A binder for this site on a Bacillota mRNA interferase faced a problem of mixed chemistry. Aromatic and aliphatic side chains lay among asparagine amides and positive charges, so covering the nonpolar surface meant also accommodating groups that are costly to strip of water.

Target sequence: MFPKRGELWWANLGQGSGSEQQGTRPVLIIQNNVGNRFSTTTIVAAITDADKKPIPTHVQLGNDNGLPNSSTVMLEQIRTIDKERLESKIGDLSQTDMRLISKAIRISVGLVDDW

Starting binder, a 94-residue minibinder: PSEAMKEMIEILEKMRSIALEYGKKMGLEKPGELYGEIKKALIEEGEEAESEEEERDTADLMLEAAELASVYFGEIPEYAELLKKLRKIVEENR

Folding the sequences together gives this model.
């Protein structure tokens, strides 16, 4: 079993500083599945339930994904984490949302030939 | 394993052999060995799969690994033809 691209997970990101001893937060898995299967790390994007400006690297998520609140994925806030930081699966994004996610990733990293 | 999975295993073995041989000849030995080990692991998973879900997960990984390796080996004609066959099988069995 391995985390798959398009899955939402609770992840423990609060390691290191004294003010951040723990912090379980929702993340979206965006790394390719060969990497997710064979690496010790994965790549995730941050998720917030706060109101956000409508910028091209933010994706407002649809319903029925398992998150407790209306949420936005921020593709300008991506990071590599150890897979051991993943605690429990929340749900899956729809194919429709994942197409928007893929577009926002390309924008975020400057690959916008179809702009 | 299903007939589709048996065919995918045969294709992936051929792709693995081509990539290892080409890697030695063209200074791509490390990517040939890396993707060779990945393909070998996925072949073993395909041989041991016990459910349609396990076969589907393994099939998707087989295709994705072959696509990633095509960064190095995709201009080899026989590799490209095998990749086309692999795509077709995965799409027809989703």
């Amino acid at each position: 079993m391995f985390p798959k691209r398009g899955e939402l997970w609770w992840a423990n990101l609060g390691q290191g500083s004294g003010s951040e001893q723990q912090g379980t937060r929702p993340v979206l898995i965006i790394q390719n599945n060969v990497g997710n299967r064979f690496s010790t790390t994965t790549i995730v994007a941050a998720i917030t339930d706060a109101d956000k400006k409508p910028i091209p690297t933010h994706v407002q998520l649809g319903n029925d994904n398992g998150l407790p609140n209306s949420s936005t994925v921020m593709l300008e806030q991506i990071r590599t984490i150890d897979k051991e930081r993943l605690e429990s699966k929340i749900g899956d994004l729809s194919q429709t949302d994942m197409r928007l996610i893929s577009k926002a990733i390309r924008i975020s990293v400057g690959l916008v030939d179809d702009w | 394993p299903s007939e589709a999975m048996k065919e995918m295993i045969e294709i992936l073995e051929k792709m693995r052999s081509i990539a290892l041989e080409y890697g030695k000849k063209m200074g791509l030995e490390k990517p040939g060995e890396l993707y060779g080990e990945i393909k070998k692991a996925l072949i073993e998973e395909g041989e041991e799969a016990e459910s349609e879900e396990e076969e589907r997960d393994t099939a998707d990984l087989m295709l994705e690994a072959a696509e990633l390796a095509s960064v190095y080996f995709g201009e080899i004609p026989e590799y490209a033809e095998l990749l086309k066959k692999l795509r077709k099988i995965v799409e027809e069995n989703r």

All structures here were computed, so every effect on binding is a prediction and not a measurement.

The binder's helix 2 faced the target's Val34, Arg37 and Phe38, while its helix 3 ran past Phe2, Lys4 and the stretch from Asn32 to Arg37. Each design carried one mutation and was compared with the reference, the best design up to that point.

## Design 1: L61Q

Predicted affinity after L61Q stood far below that of the reference. The binder's Leu61, on helix 3, had packed against the target's Phe2, Asn33 and Arg37. With glutamine, the complex could not be modelled reliably, so a penalty for burying its polar amide was only a possible explanation.

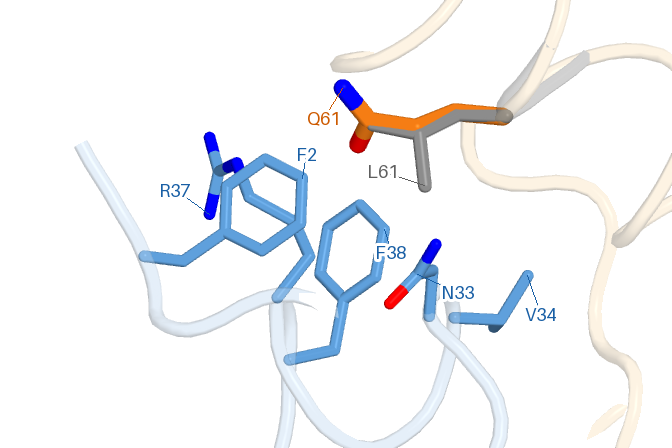
L61Q, overlaid on the earlier design's pose, with the old side chain gray, the new one orange, and target Phe2, Asn33, Val34, Arg37 and Phe38 blue. Throughout, dashed lines are the polar contacts of just the one model drawn; the text goes by what most predictions agree on, which may be fewer bonds.

## Design 2: D57E

The D57E variant outperformed the reference in predicted binding. On binder helix 3, Asp57 had formed a salt bridge with the target's Lys4, whereas Glu57 rested against Phe2. The extra methylene probably let it reach the aromatic ring while keeping a negative charge near the lysine. This design became the reference.

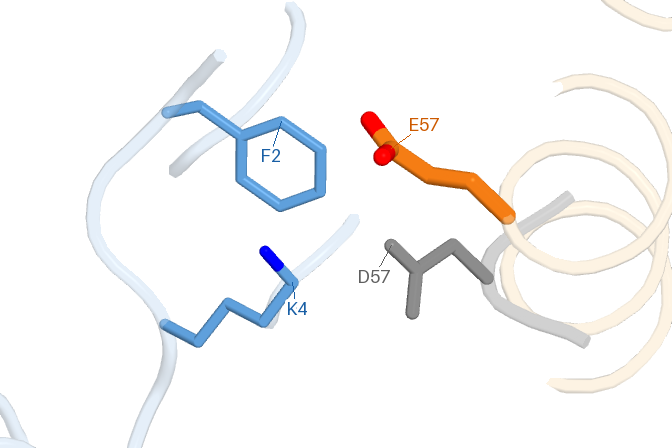
D57E beside the target's Phe2 and Lys4.

## Design 3: L68M

With L68M, binding was expected to be comparable. Leucine and methionine at this helix 3 position both lay against the target's Asn32 and Val34. A flexible nonpolar chain of similar size apparently did the same job, and Leu68 was kept.

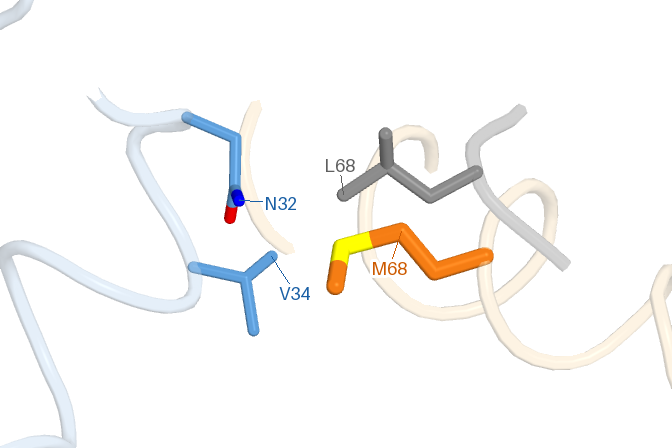
L68M beside the target's Asn32 and Val34.

## Design 4: L61T

Computed affinity after L61T fell far below that of the reference. Threonine kept the contact with the target's Arg37 but lost those with Phe2 and Asn33. Short, polar and branched close to the backbone, it seemed unable to fill the space that leucine had occupied.

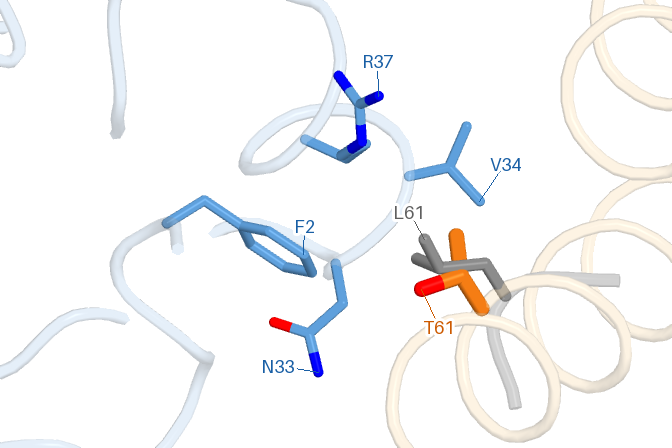
L61T among the target's Phe2, Asn33, Val34 and Arg37.

## Design 5: E57R

The E57R variant underperformed the reference in modelled binding. The binder's Glu57 had packed against the target's Phe2, but arginine only grazed Phe2 and Lys4. The reversed charge may have been repelled by the lysine, keeping the side chain from settling on the ring.

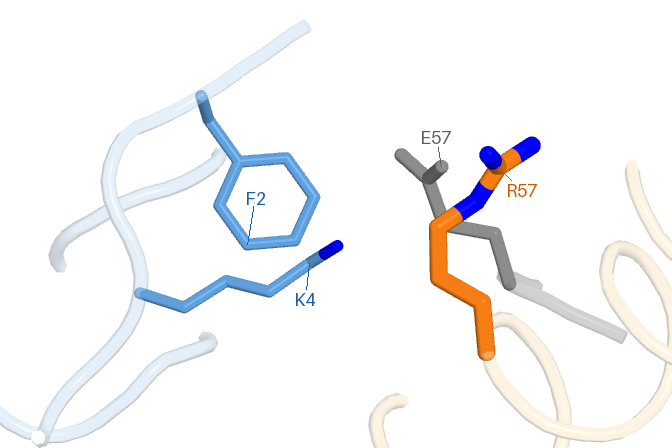
E57R near the target's Phe2 and Lys4.

## Design 6: L61M

With L61M, binding was expected to be much poorer. Methionine retained leucine's contacts with the target's Phe2, Asn33 and Arg37 and added Val34, while the binder's Glu57 lost its packing on Phe2. Nonpolar character was evidently not enough. The longer, unbranched chain may have disturbed the local fit, although the contacts hardly explained so large a drop.

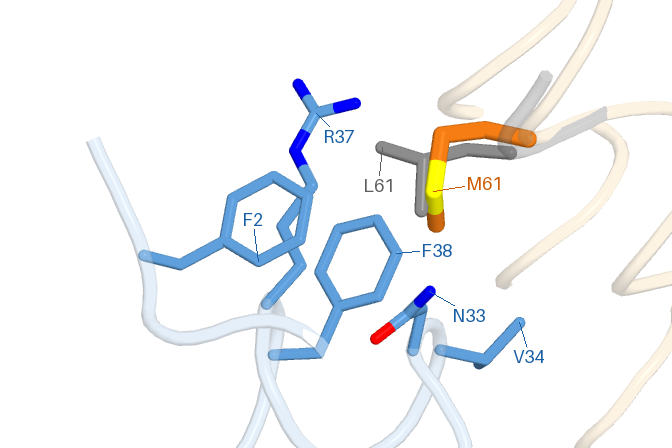
L61M among the target's Phe2, Asn33, Val34, Arg37 and Phe38.

## Design 7: A41G

Predicted affinity after A41G lay below that of the reference. The methyl group of Ala41, on binder helix 2, had touched the target's Phe38, and glycine made no lasting contact. Losing this small hydrophobic patch, along with alanine's strong preference for helices, could account for the decline.

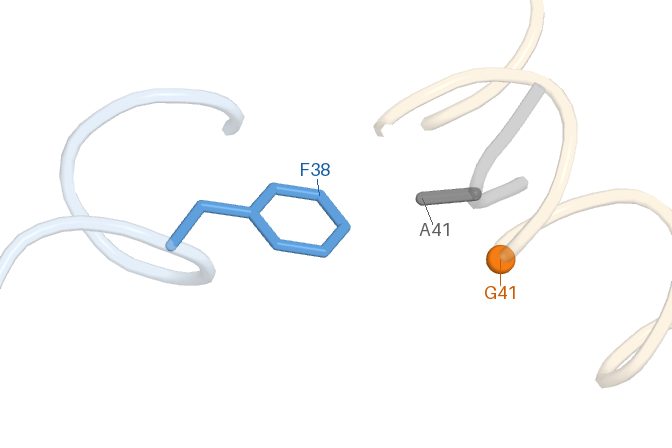
A41G beside the target's Phe38.

## Design 8: A41W

The A41W variant also trailed the reference in computed binding. Tryptophan met the target's Phe38 as alanine had, but its large ring gained no further partner. Taken with the glycine result, this suggested a tight space suited to a methyl group.

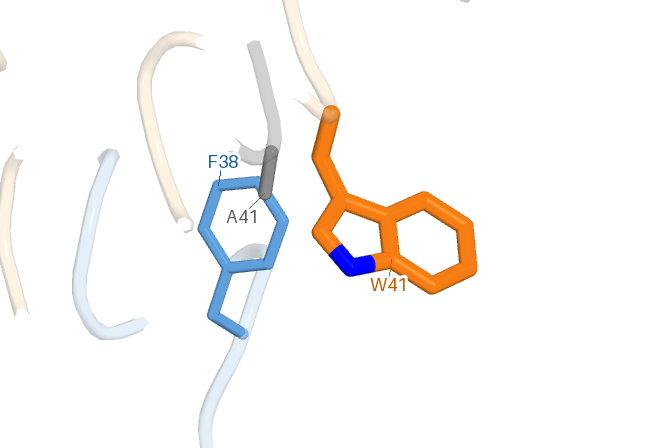
A41W beside the target's Phe38.

## Design 9: L61F

With L61F, binding was predicted to be much weaker. Phenylalanine might in principle have stacked with the target's Phe2 or Arg37, but no dependable binding arrangement emerged. Its rigid ring perhaps did not fit where leucine had sat against those residues and Asn33.

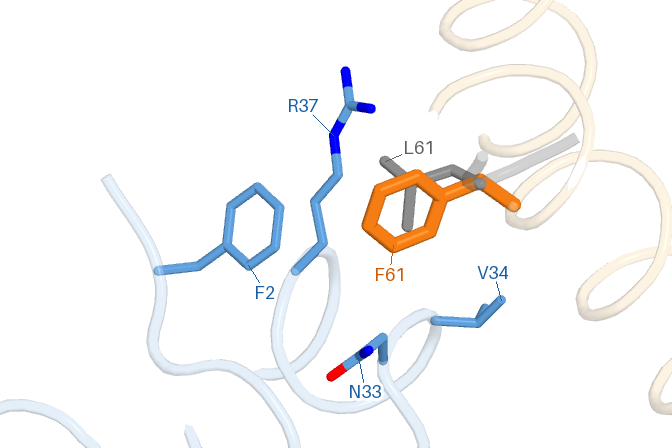
L61F with the target's Phe2, Asn33, Val34 and Arg37.

## Design 10: A65R

Modelled affinity after A65R stood far below that of the reference. Ala65, on binder helix 3, had only brushed the target's Val34, and the arginine variant could not be placed on the target with confidence. A long, charged chain plausibly found neither room nor solvation there. A residue with little contact could thus still be constrained.

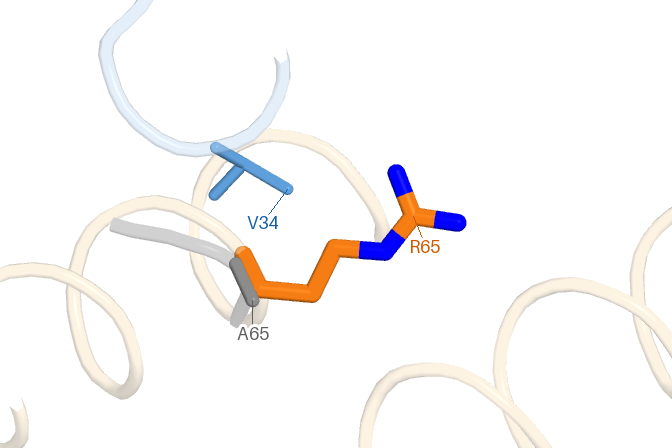
A65R near the target's Val34.

## Design 11: L68V

The L68V variant fell short of the reference in predicted binding. The binder's Leu68 had reached the target's Asn32 and Val34, whereas valine held no steady contact. Since the longer methionine had been tolerated, reach seemed to be what this position needed.

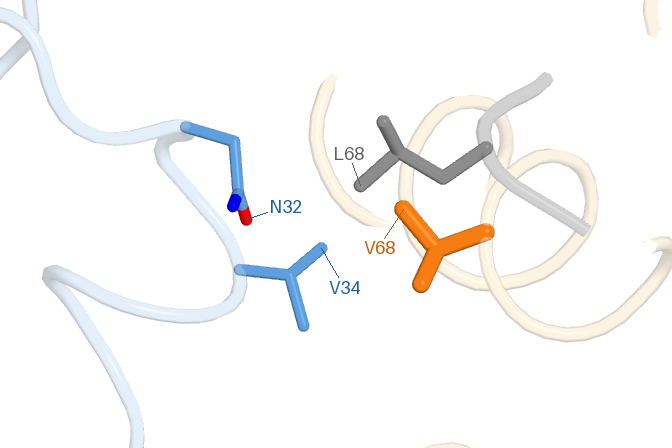
L68V near the target's Asn32 and Val34.

## Design 12: L34Y

With L34Y, binding was expected to be better. Neither leucine nor tyrosine at this position on binder helix 2 made steady contact with the target, so direct contacts did not explain the gain. Tyrosine may have helped to support the binder's own helices. This design, carrying D57E and L34Y, became the reference.

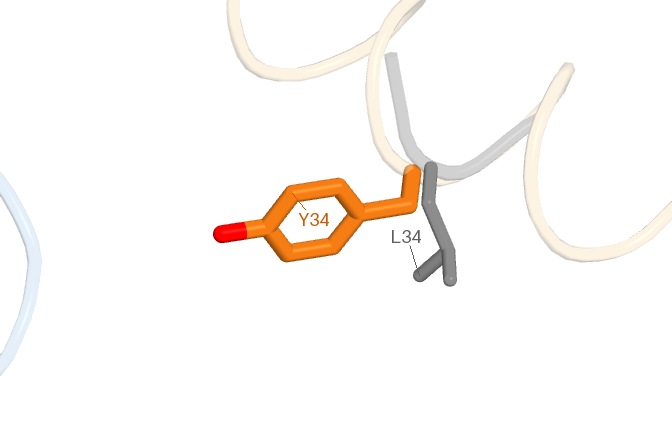
L34Y, with no target residue close enough to be drawn.

## Design 13: E13K

Predicted affinity after E13K was about level with that of the reference. Residue 13, on binder helix 1, did not engage the target with either charge, which probably explained why the reversal mattered so little. Glu13 was retained.

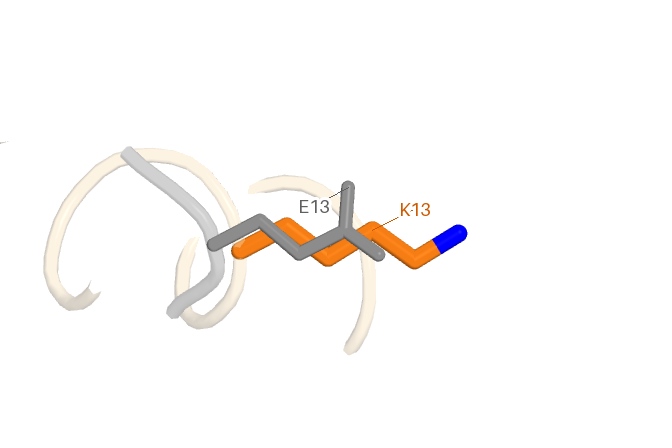
E13K, with no target residue near enough to show.

## Design 14: I38V

The I38V variant underperformed the reference in computed binding. On binder helix 2, Ile38 had bridged the target's Val34 and Phe38. Valine, one carbon smaller, kept only Phe38, which suggested that isoleucine's terminal methyl was needed to cover this hydrophobic pair.

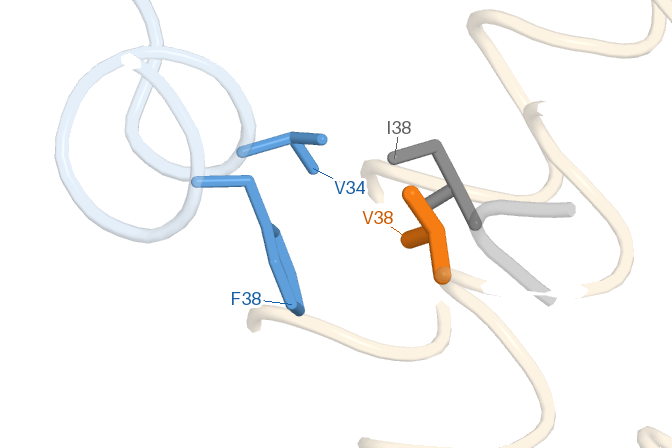
I38V beside the target's Val34 and Phe38.

## Design 15: I38L

With I38L, binding was likely to be poorer, according to the prediction. Leucine still touched the target's Val34 and Phe38, but the binder's Ala41 lost its contact with Phe38. The two isomers differ in where they branch, so shape appeared to matter here as well as size.

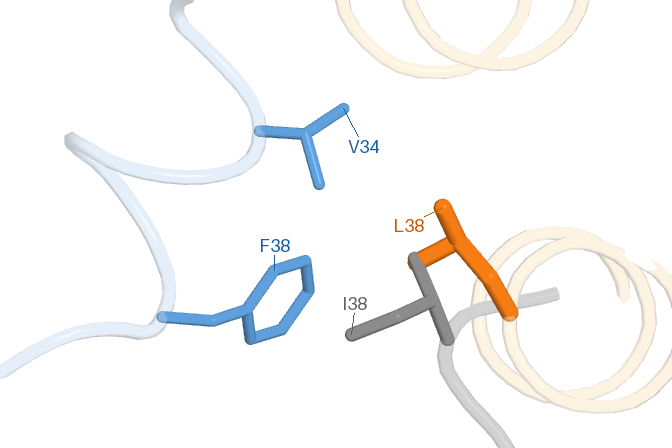
I38L beside the target's Val34 and Phe38.

## Design 16: L61Q

Predicted affinity after L61Q, now made alongside D57E and L34Y, stood far below that of the reference. Glutamine packed against the target's Phe2 and hydrogen-bonded to Arg37, but lacked leucine's packing with Asn33 and Arg37. The binder's Glu57 also lost Phe2, and its Leu68 lost Asn32. The new hydrogen bond apparently could not pay for a looser fit along helix 3.

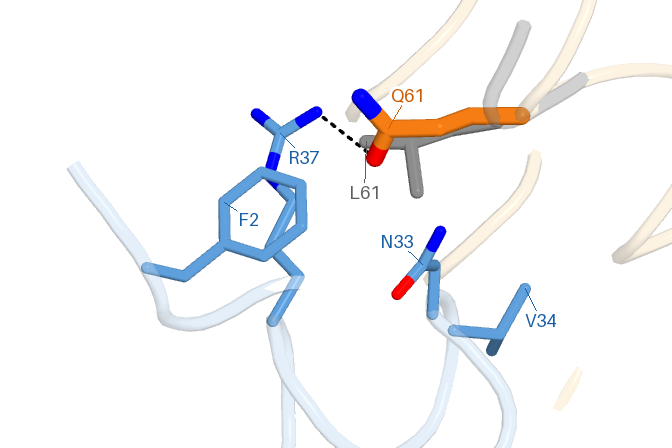
L61Q among the target's Phe2, Asn33, Val34 and Arg37.

## Design 17: E81S

The E81S variant paralleled the reference in modelled binding. Neither side chain at this position on binder helix 4 had a stable target contact. A salt bridge between the binder's Glu57 and the target's Lys4, present in this reference, disappeared at no clear cost, so it may have contributed little. Glu81 was kept.

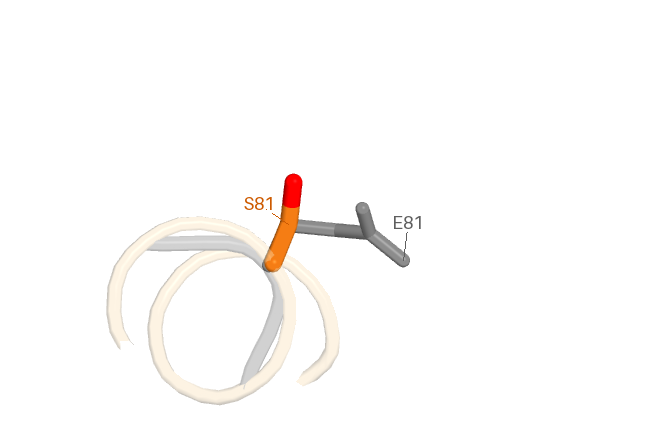
E81S, with no target residue within drawing range.

## Design 18: M8L

With M8L, binding was expected to be comparable. Neither methionine nor leucine at this helix 1 position engaged the target, and the binder seemed to accommodate the swap of similar nonpolar residues. Met8 remained.

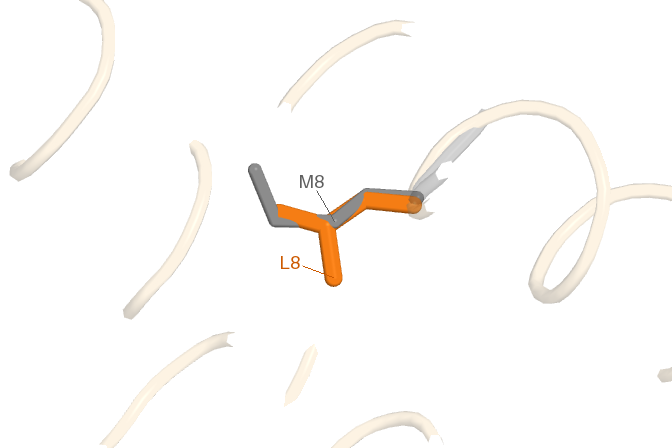
M8L, with no target residue close enough to appear.

## What the predictions favored

The best design overall was design 12, which combined D57E and L34Y. It was predicted to bind far better than the starting binder, and its interface was modelled with confidence.

Final sequence: PSEAMKEMIEILEKMRSIALEYGKKMGLEKPGEYYGEIKKALIEEGEEAESEEEERETADLMLEAAELASVYFGEIPEYAELLKKLRKIVEENR

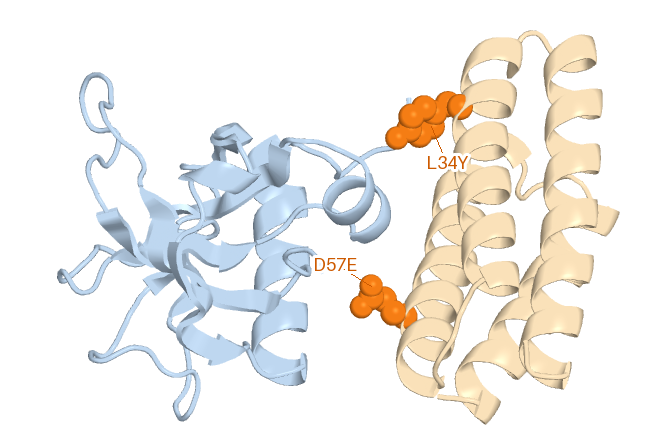
The whole final complex, with the target pale blue, the binder pale orange, and the side chains changed by L34Y and D57E as orange spheres.

The predictions favored closely fitted aliphatic side chains at the center of the interface. The binder's Leu61, against the target's Phe2, Asn33 and Arg37, tolerated none of the replacements tried, whether polar, flexible or aromatic. The target's Val34 and Phe38 were best served by isoleucine at binder position 38, with alanine at 41 next to Phe38. Position 68 needed the reach of leucine or methionine to meet Asn32 and Val34.

Acidic residues complemented this nonpolar center. The binder's Glu57 both packed against the target's Phe2 and paired with Lys4 in the final model, while Glu45 formed a salt bridge with Arg37. The binder's Glu64 lay along Asn32, Asn33 and Val34 and hydrogen-bonded to the backbone of Asn33, and its Leu42 helped cover Phe38. Positions 42, 45 and 64 were never mutated, so their importance rested on contacts alone. Tyrosine was preferred at binder position 34, for reasons the contacts did not reveal.

The predictions argued against replacing Leu61, shortening residues 38 or 68, changing the branching at 38, putting glycine or tryptophan at 41, and placing arginine at 57 or 65.